Antibody Fv design against a Poribacteria sulfurtransferase

The binder, an antibody Fv, covered a surface of helices and adjoining loops on a sulfurtransferase from Poribacteria bacterium. That surface combined acidic side chains, exposed arginines and a nonpolar patch of alanines and methionine. All structures and binding effects here were predicted by computation, with no experimental measurements.

Target sequence (possibly one domain of the protein): MKTPMDLVLEAKQEIPEVSVDELKGKLDRDDNLVLIDVREGEEFSQGCIPSAIHMSRGTLEFQIGSQVPNQDQEIVLYCAAGARSLLAAQSLEKMGYKSLFSVEGGFRQWLDEGYEVASVEY

Starting Fv: VH: QVQLQQSAAELARPGASVKMSCKASGYTGLSNNAHWVKQRPGQGLEWIGYINLLNGKTEYNQNFKDKTTLTADKSSSTAYMQLNSLTSEDSAVYYCARRESSIPFAYWGQGTLVTVSA VL: DIVLTQSPASLAVSLGQRATISCRASESVEYDYLNYLNWFQQTPGQPPKLLIYGALLLHSGVPARFSGSGSGTDFSLNIHPMEEDDTAMYFCQQTLKLPLTFGGGTKLEIK

A model of the two together, with the target as the first chain:
């Protein structure tokens, strides 16, 4: 029987990852990417990475098509620590999205590095 | 190639203070947090704290809060640790360590030996 | 504080055999399905060297005979086959909660 960690390790073999430092560089250069926060709404409301679009993992597959119709678009996904976003990226890969990255370390590592956080109002 | 270069060994008397440094060179992809770790001869490792070189934030192990002061000079990529009110219990090797992006404690300095003797 | 208890404190293993070192945490080091548990090797006079991070992930340049296992509160470092160069102290470390803490260490030597 596979554990959650088994699934994460399998996903790490399939989905390329970027560090929070690499993501910071991409955002500072204004690279053409879509940054998706797949955390739960309660997590997102406490703050997020600047420029992130919220699509919780539970609804991601139903929202992504209208928000990112071009399947060649670079998409970077993050969650709290990097596990959920790997699994989310696998799901999008099955839908035909071709340029997917997961943020290793997630929002926890972003905060730990001291990078700026965007506020979510209301 | 990343190197963490620590300052030379210190010999001090009880009650004195010492200040040591940890300078990164060949810097690429290093975390903003510089960690400090104590190891007494033949013994285990004890985390002292860290300083964030981007914003100056510090976090201390409560056991070292009154013993240590962490500072940094961002322009030279150098972290400093000052030990105050030295006793024989402070005789140890002190390491600095840093994360390489997503890999925790990937880089360690060579250590600074502090010897406290009457 | 999360206390890490390593066992055994000392271990002698014949060349080519399996060495297993245990690390038990006083509370879970799991956050969001990931474990914040690392393993280090230290030879005398040298700084610690990272072997395993995230409980399971082999650091670059570390031989494949090293492996990690476990989750939550119970973790193991395995070395198979044991080689002469593996004589060292081994430490686990948690990085989930401040203060960061290390296990007390395990001395591994050739039988």
């Amino acid at each position: 029987m596979k554990t959650p960690m088994d699934l994460v390790l399998e996903a790490k073999q399939e989905i390329p990852e970027v560090s929070v430092d690499e993501l910071k560089g991409k955002l500072d250069r204004d690279d053409n990417l879509v940054l998706i926060d797949v955390r739960e709404g309660e997590e997102f409301s406490q703050g997020c990475i600047p420029s992130a679009i919220h699509m919780s993992r539970g609804t991601l597959e139903f929202q992504i098509g209208s928000q990112v119709p071009n399947q060649d678009q670079e998409i970077v996904l993050y969650c709290a620590a990097g596990a959920r976003s790997l699994l989310a990226a696998q799901s999008l890969e099955k839908m035909g999205y071709k340029s997917l990255f997961s943020v290793e370390g997630g929002f926890r590592q972003w905060l730990d590095e001291g990078y700026e956080v965007a506020s979510v109002e209301y | 190639q990343v190197q963490l270069q620590q300052s030379a060994a210190e010999l001090a008397r009880p009650g004195a203070s010492v200040k040591m440094s940890c300078k990164a060179s060949g810097y690429t992809g290093l975390s903003n947090n510089a960690h400090w770790v104590k190891q007494r001869p033949g013994q285990g490792l004890e985390w002292i704290g860290y300083i964030n070189l981007l914003n100056g934030k510090t976090e201390y192990n409560q056991n070292f809060k009154d013993k240590t002061t962490l500072t940094a000079d961002k322009s030279s990529s150098t972290a400093y640790m000052q030990l105050n009110s030295l006793t024989s219990e402070d005789s140890a090797v002190y390491y600095c360590a840093r994360r390489e992006s997503s890999i925790p404690f990937a880089y360690w300095g060579q250590g600074t030996l502090v010897t406290v003797s009457a | 504080d999360i206390v890490l208890t390593q066992s055994p404190a000392s271990l002698a293993v014949s060349l080519g055999q399996r060495a297993t070192i245990s690390c038990r945490a006083s509370e879970s080091v799991e956050y969001d399905y990931l474990n914040y548990l690392n393993w280090f090797q230290q030879t005398p006079g040298q700084p610690p060297k990272l072997l395993i991070y995230g409980a399971l992930l082999l650091h670059s340049g570390v031989p494949a005979r090293f492996s990690g296992s476990g989750s939550g509160t119970d973790f193991s470092l395995n070395i198979h086959p044991m080689e002469e160069d593996d004589t060292a102290m081994y430490f686990c470390q948690q990085t989930l909660k401040l203060p960061l803490t290390f296990g007390g260490g395990t001395k591994l030597e050739i039988k």

Heavy-chain residues carry the prefix H:, light-chain residues carry L:, and unprefixed residues belong to the target. Numbering runs sequentially along each chain. Each candidate was made from, and compared with, the template: the best design up to that point, initially the starting Fv.

Candidate 1. Mutating H:asparagine 52 to aspartate had a strongly negative predicted effect. H:Asn52, in CDR-H2, had hydrogen-bonded to the backbone of Glu113, and the mutant could not be placed reliably on the target. Aspartate cannot donate a hydrogen bond as the amide can, and its charge probably suited the neighbourhood of Asp112 and Glu113 poorly.

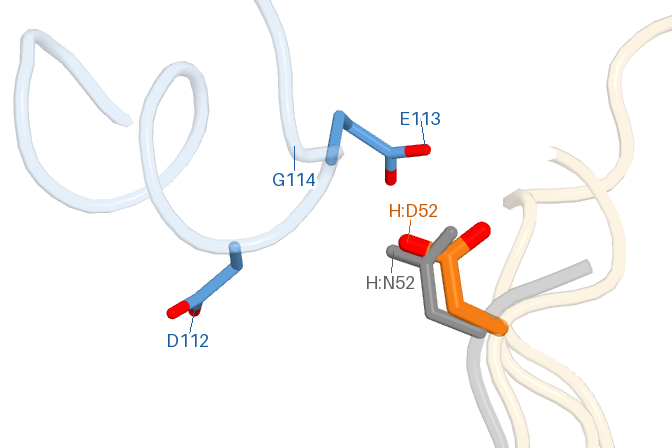
H:asparagine 52 to aspartate near Asp112, Glu113 and Gly114, with the old side chain gray, the new one orange and the target's residues blue. Each close-up shows one of several predicted models, with close polar atoms joined by dashes; the description keeps to bonds found in a majority of the models.

Candidate 2. For L:tyrosine 31 to valine with L:leucine 34 to phenylalanine, the predicted effect was strongly negative. In CDR-L1, L:Tyr31 had rested against Ala80, Ala81 and Arg108, and L:Leu34 against Met5, Ala81 and Ala83. No dependable binding arrangement emerged. Shrinking one side chain and enlarging the other may have spoiled the fit over the alanines, though their separate effects were unknown.

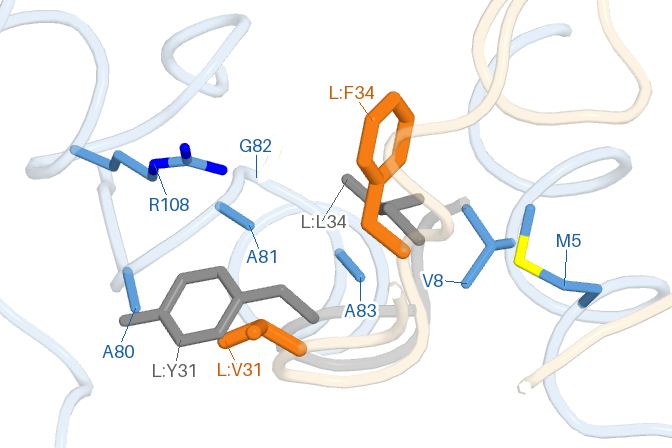
L:tyrosine 31 to valine and L:leucine 34 to phenylalanine, with Met5, Ala80, Ala81, Ala83 and Arg108.

Candidate 3. H:asparagine 32 to serine and H:serine 102 to alanine together gave a strongly negative predicted effect. H:Asn32 of CDR-H1 had formed hydrogen bonds with Glu113, while H:Ser102 of CDR-H3 had lain against Glu104 and hydrogen-bonded to it. The modelled complex became uncertain. Either the shorter reach at H:32 or the missing hydroxyl at H:102 could have been responsible.

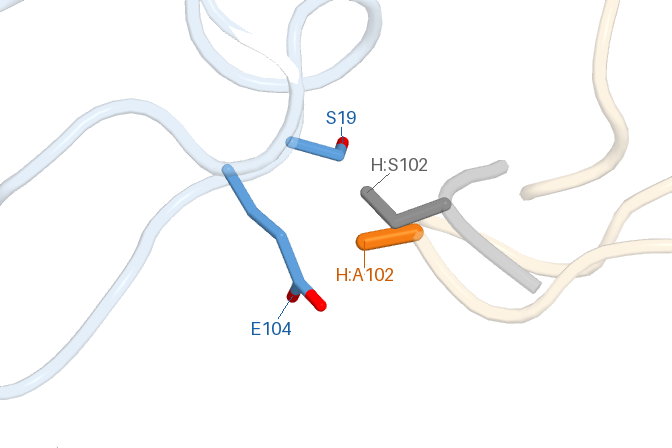
H:serine 102 to alanine beside Ser19 and Glu104.

Candidate 4. The predicted effect of H:asparagine 32 to leucine, alone, was strongly negative, and again no trustworthy complex was obtained. Leucine is close to asparagine in size, but its side chain cannot form hydrogen bonds, which suggested that polarity mattered beside Glu113.

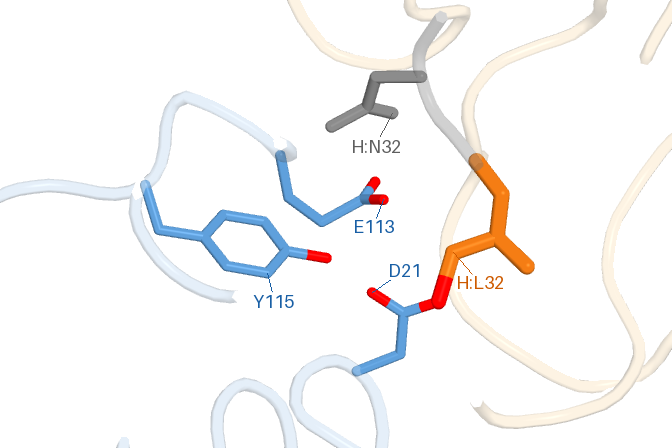
H:asparagine 32 to leucine, with Asp21, Glu113 and Tyr115.

Candidate 5. H:glycine 29 to proline was predicted to be neutral. This CDR-H1 glycine had only grazed Asp21, and the proline made no lasting contact, so there seemed to be little to lose at this edge of the interface. The starting Fv remained the template.

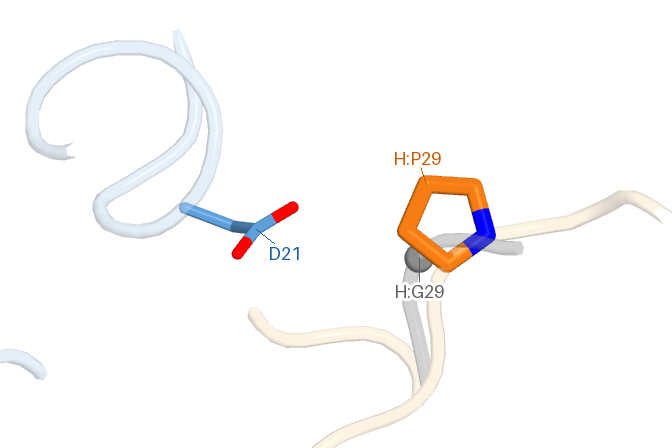
H:glycine 29 to proline near Asp21.

Candidate 6. With L:leucine 96 to aspartate, the predicted effect was positive. This CDR-L3 position kept its backbone hydrogen bond to Arg108 and added a salt bridge to it, a likely source of the gain. L:Tyr36 and L:Thr95 lost their contacts with that arginine, while H:Arg99 exchanged its salt bridge to Asp112 for one to Glu113. This candidate became the template.

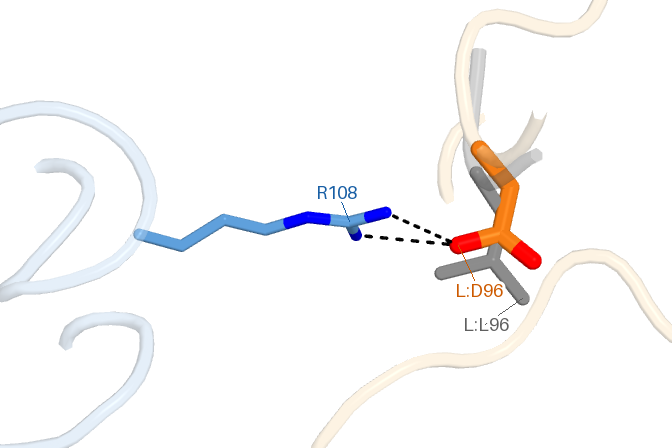
L:leucine 96 to aspartate beside Arg108.

Candidate 7. Combining L:tyrosine 53 to methionine with L:leucine 56 to phenylalanine produced a negative predicted effect. The framework residue L:Tyr53 had brushed Glu104, whereas methionine had no consistent contact. In CDR-L2, the phenylalanine reached Leu9 as well as Met5, which the leucine already touched. The extra packing brought no net benefit, perhaps because H:Arg99 lost its contacts with Glu113.

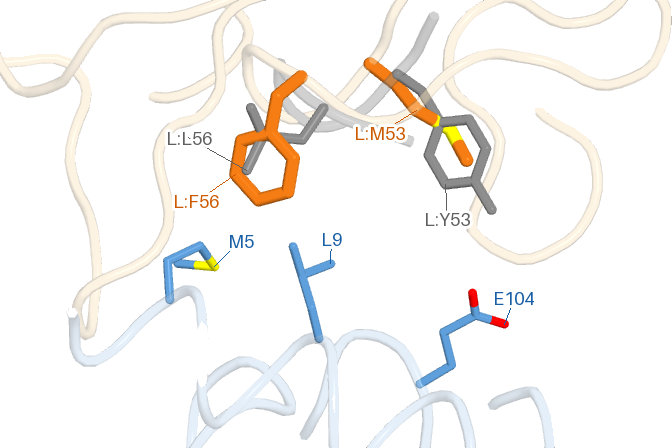
L:tyrosine 53 to methionine and L:leucine 56 to phenylalanine, with Met5, Leu9 and Glu104.

Candidate 8. The predicted effect was negative for L:tyrosine 53 to arginine plus L:leucine 57 to tyrosine. The arginine formed a salt bridge with Glu104. However, L:Leu57 in CDR-L2 had packed against Lys12, and the tyrosine only skimmed Leu9. H:Arg99 also stopped packing against Glu113. These losses may have outweighed the new charge pair.

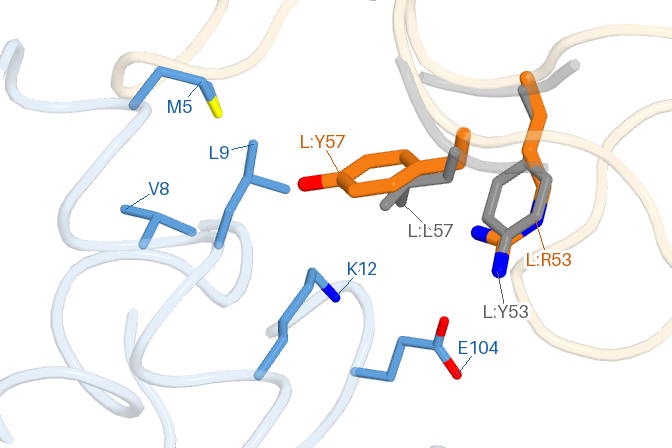
L:tyrosine 53 to arginine and L:leucine 57 to tyrosine, with Met5, Leu9, Lys12 and Glu104.

Candidate 9. Changing H:asparagine 32 to histidine left predicted binding essentially unchanged. Histidine maintained hydrogen bonding with Glu113 and leaned against Tyr115, although L:Asp32 came close to the similarly charged Glu43. Taken with the serine and leucine variants, this suggested that H:32 needed a polar side chain of sufficient length. The template kept its asparagine.

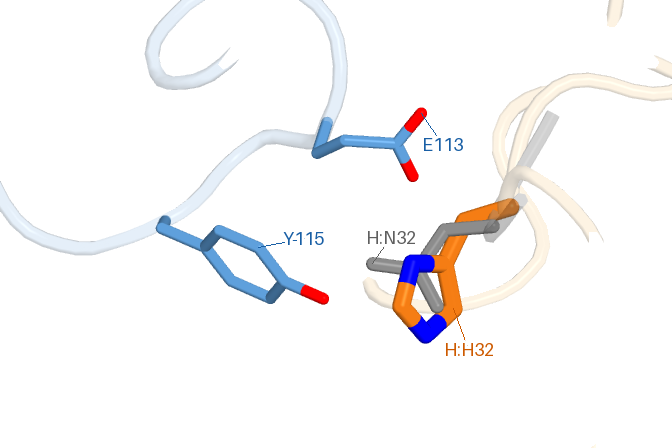
H:asparagine 32 to histidine, with Glu113 and Tyr115.

Candidate 10. A strongly negative predicted effect followed H:leucine 54 to aspartate with L:aspartate 32 to glycine. H:Leu54 in CDR-H2 had packed against Tyr115, a contact the aspartate did not keep. In CDR-L1, glycine gave up the salt bridge to Arg84 and the packing on Ala80 and Ala81, leaving only glancing contacts. Both sites lost interactions, so neither mutation could be singled out.

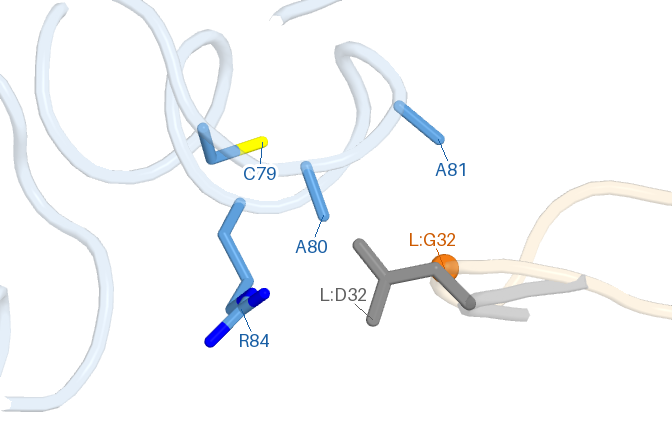
L:aspartate 32 to glycine, with Cys79, Ala80, Ala81 and Arg84.

Candidate 11. L:tyrosine 53 to arginine, paired this time with L:leucine 56 to histidine, had a neutral predicted effect. The salt bridge to Glu104 reappeared, and histidine lay against Met5 as leucine had. The arginine was thus tolerated here, hinting that the tyrosine at L:57 had been the costlier part of candidate 8. Neither mutation was kept.

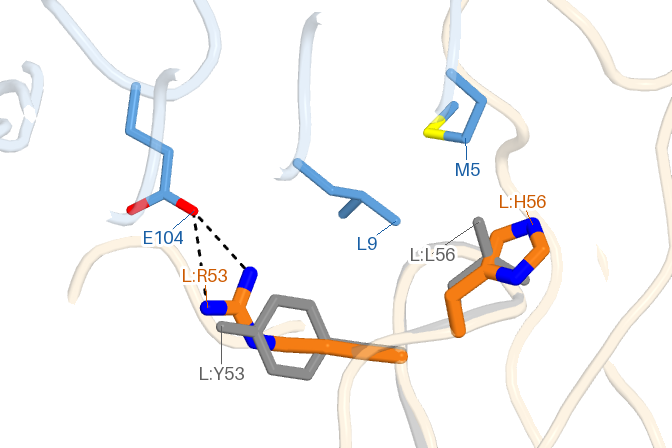
L:tyrosine 53 to arginine and L:leucine 56 to histidine, with Met5, Leu9 and Glu104.

Candidate 12. For H:threonine 28 to lysine with H:arginine 99 to lysine, the predicted effect was positive. H:28 in CDR-H1 had no stable target contact before or after. In CDR-H3, H:Arg99 had formed salt bridges with Asp21 and Glu113, whereas the lysine paired with Asp112 and hydrogen-bonded to Gln109. H:Ser101 and H:Ser102 also gained contacts with Gln109, and H:Asn32 added a hydrogen bond to Glu113. The slimmer lysine may have let the loop settle closer, although its contribution was not isolated. Both mutations entered the template.

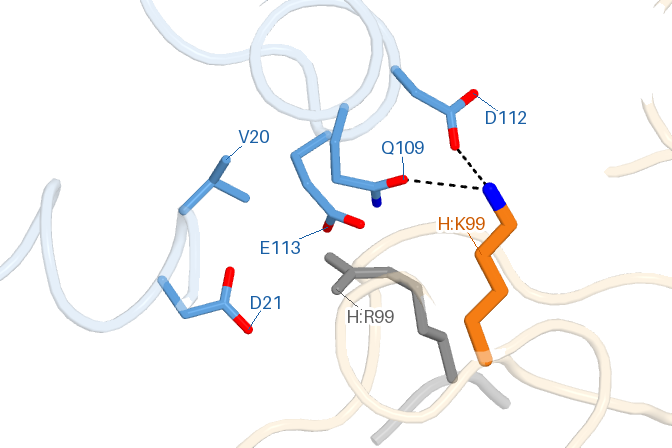
H:arginine 99 to lysine, with Asp21, Gln109, Asp112 and Glu113.

Candidate 13. Mutating L:leucine 34 to methionine and L:leucine 57 to histidine had a negative predicted effect. The methionine stayed on Ala81 and Ala83 but lost Met5. Histidine packed against Lys12, which the leucine only grazed in this template. The loss at Met5 was a plausible cause, but a cost from replacing L:Leu57 could not be excluded.

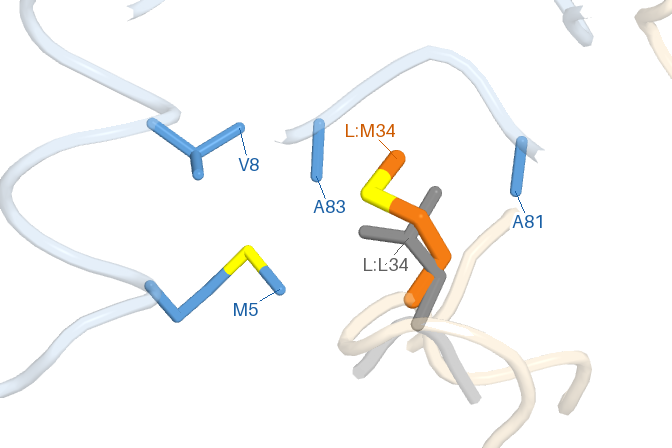
L:leucine 34 to methionine, with Met5, Val8, Ala81 and Ala83.

Candidate 14. L:tyrosine 36 to aspartate with L:leucine 56 to valine came out neutral in the prediction. In CDR-L1, a salt bridge to Arg108 replaced the tyrosine's packing there, while L:Asp96 lost its backbone hydrogen bond to the same arginine. Valine touched both Met5 and Leu9. A second carboxylate may have added little at an arginine that already had a partner, and the template stayed as it was.

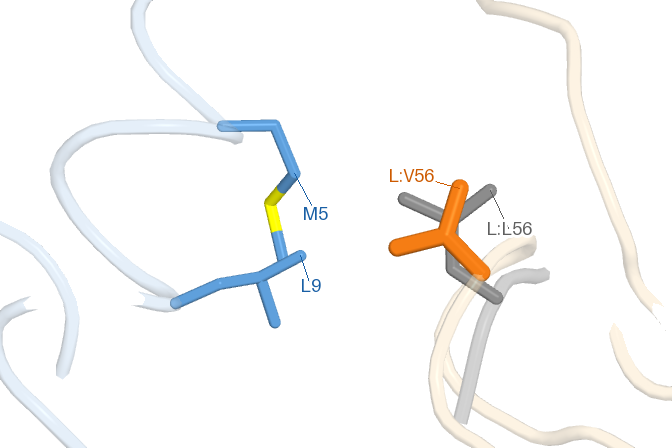
L:leucine 56 to valine, with Met5 and Leu9.

Candidate 15. The predicted effect of H:glutamate 100 to lysine with L:asparagine 35 to tyrosine was positive. Neither position, in CDR-H3 and CDR-L1 respectively, held a steady target contact before or after, and the only addition was L:Leu57 packing against Lys12. The contacts did not really explain the gain, though a more positive CDR-H3 might have suited the acidic surface. Both mutations were carried forward.

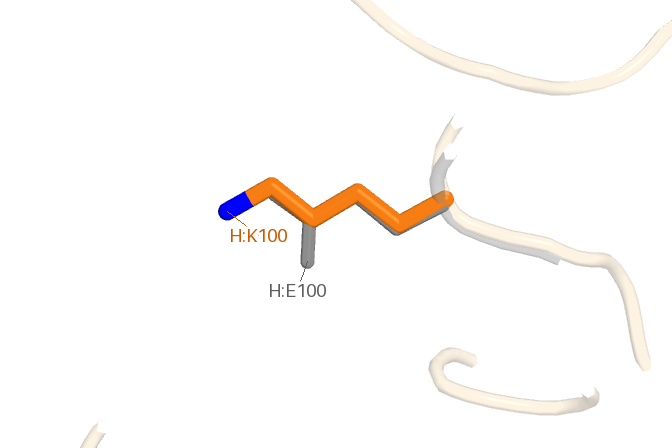
H:glutamate 100 to lysine, with no target residue close enough to be drawn.

Candidate 16. H:asparagine 52 to glycine together with L:tyrosine 31 to leucine had a strongly negative predicted effect. Glycine lost the hydrogen bond to the Glu113 backbone, and H:Ser31 lost its own bond to that residue. Leucine kept the tyrosine's contacts with Ala80, Ala81 and Arg108, but neighbouring L:Asp32 no longer packed against those alanines. The result fitted the need for an amide at H:52 suggested by candidate 1, although the leucine may have contributed.

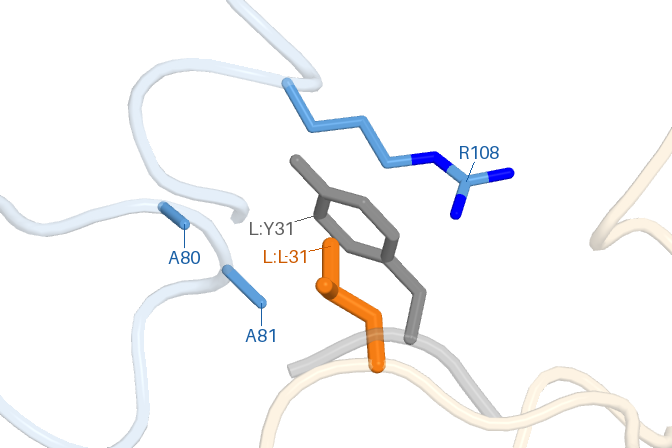
L:tyrosine 31 to leucine, with Ala80, Ala81 and Arg108.

Candidate 15 was the best design overall, with a confidently modelled interface and a strongly positive predicted effect relative to the start. It carried H:Lys28, H:Lys99, H:Lys100, L:Tyr35 and L:Asp96.

Final Fv: VH: QVQLQQSAAELARPGASVKMSCKASGYKGLSNNAHWVKQRPGQGLEWIGYINLLNGKTEYNQNFKDKTTLTADKSSSTAYMQLNSLTSEDSAVYYCARKKSSIPFAYWGQGTLVTVSA VL: DIVLTQSPASLAVSLGQRATISCRASESVEYDYLYYLNWFQQTPGQPPKLLIYGALLLHSGVPARFSGSGSGTDFSLNIHPMEEDDTAMYFCQQTDKLPLTFGGGTKLEIK

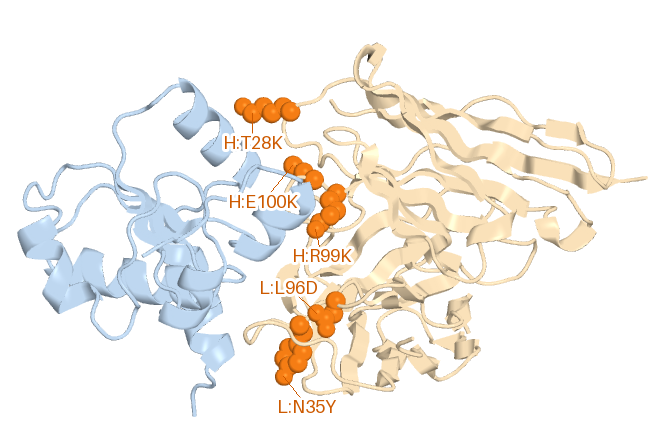
The final complex, with the target pale blue, the binder pale orange and the side chains that differ from the start as orange spheres.

On the heavy chain, the predictions favored hydrogen-bond donors facing Asp112 and Glu113: H:Ser31, H:Asn33, H:Asn52, and asparagine or histidine at H:32. The best design also placed H:Lys99 by Gln109 and Asp112, H:Ser102 by Glu104, and nonpolar H:Leu54 on Tyr115. On the light chain, they favored carboxylates at L:96 for Arg108 and L:32 for Arg84, with L:Tyr31 and L:Leu34 covering the alanine patch and L:Leu57 against Lys12. L:56, on Met5, appeared more tolerant.

The clearest changes to avoid, according to the predictions, were aspartate at H:52 and leucine at H:32. Replacing L:Tyr31, L:Asp32, L:Leu34, L:Leu57, H:Leu54 or H:Ser102 was also disfavored, though only ever in paired mutations. Candidates with added salt bridges from L:36 or L:53 showed no predicted gain.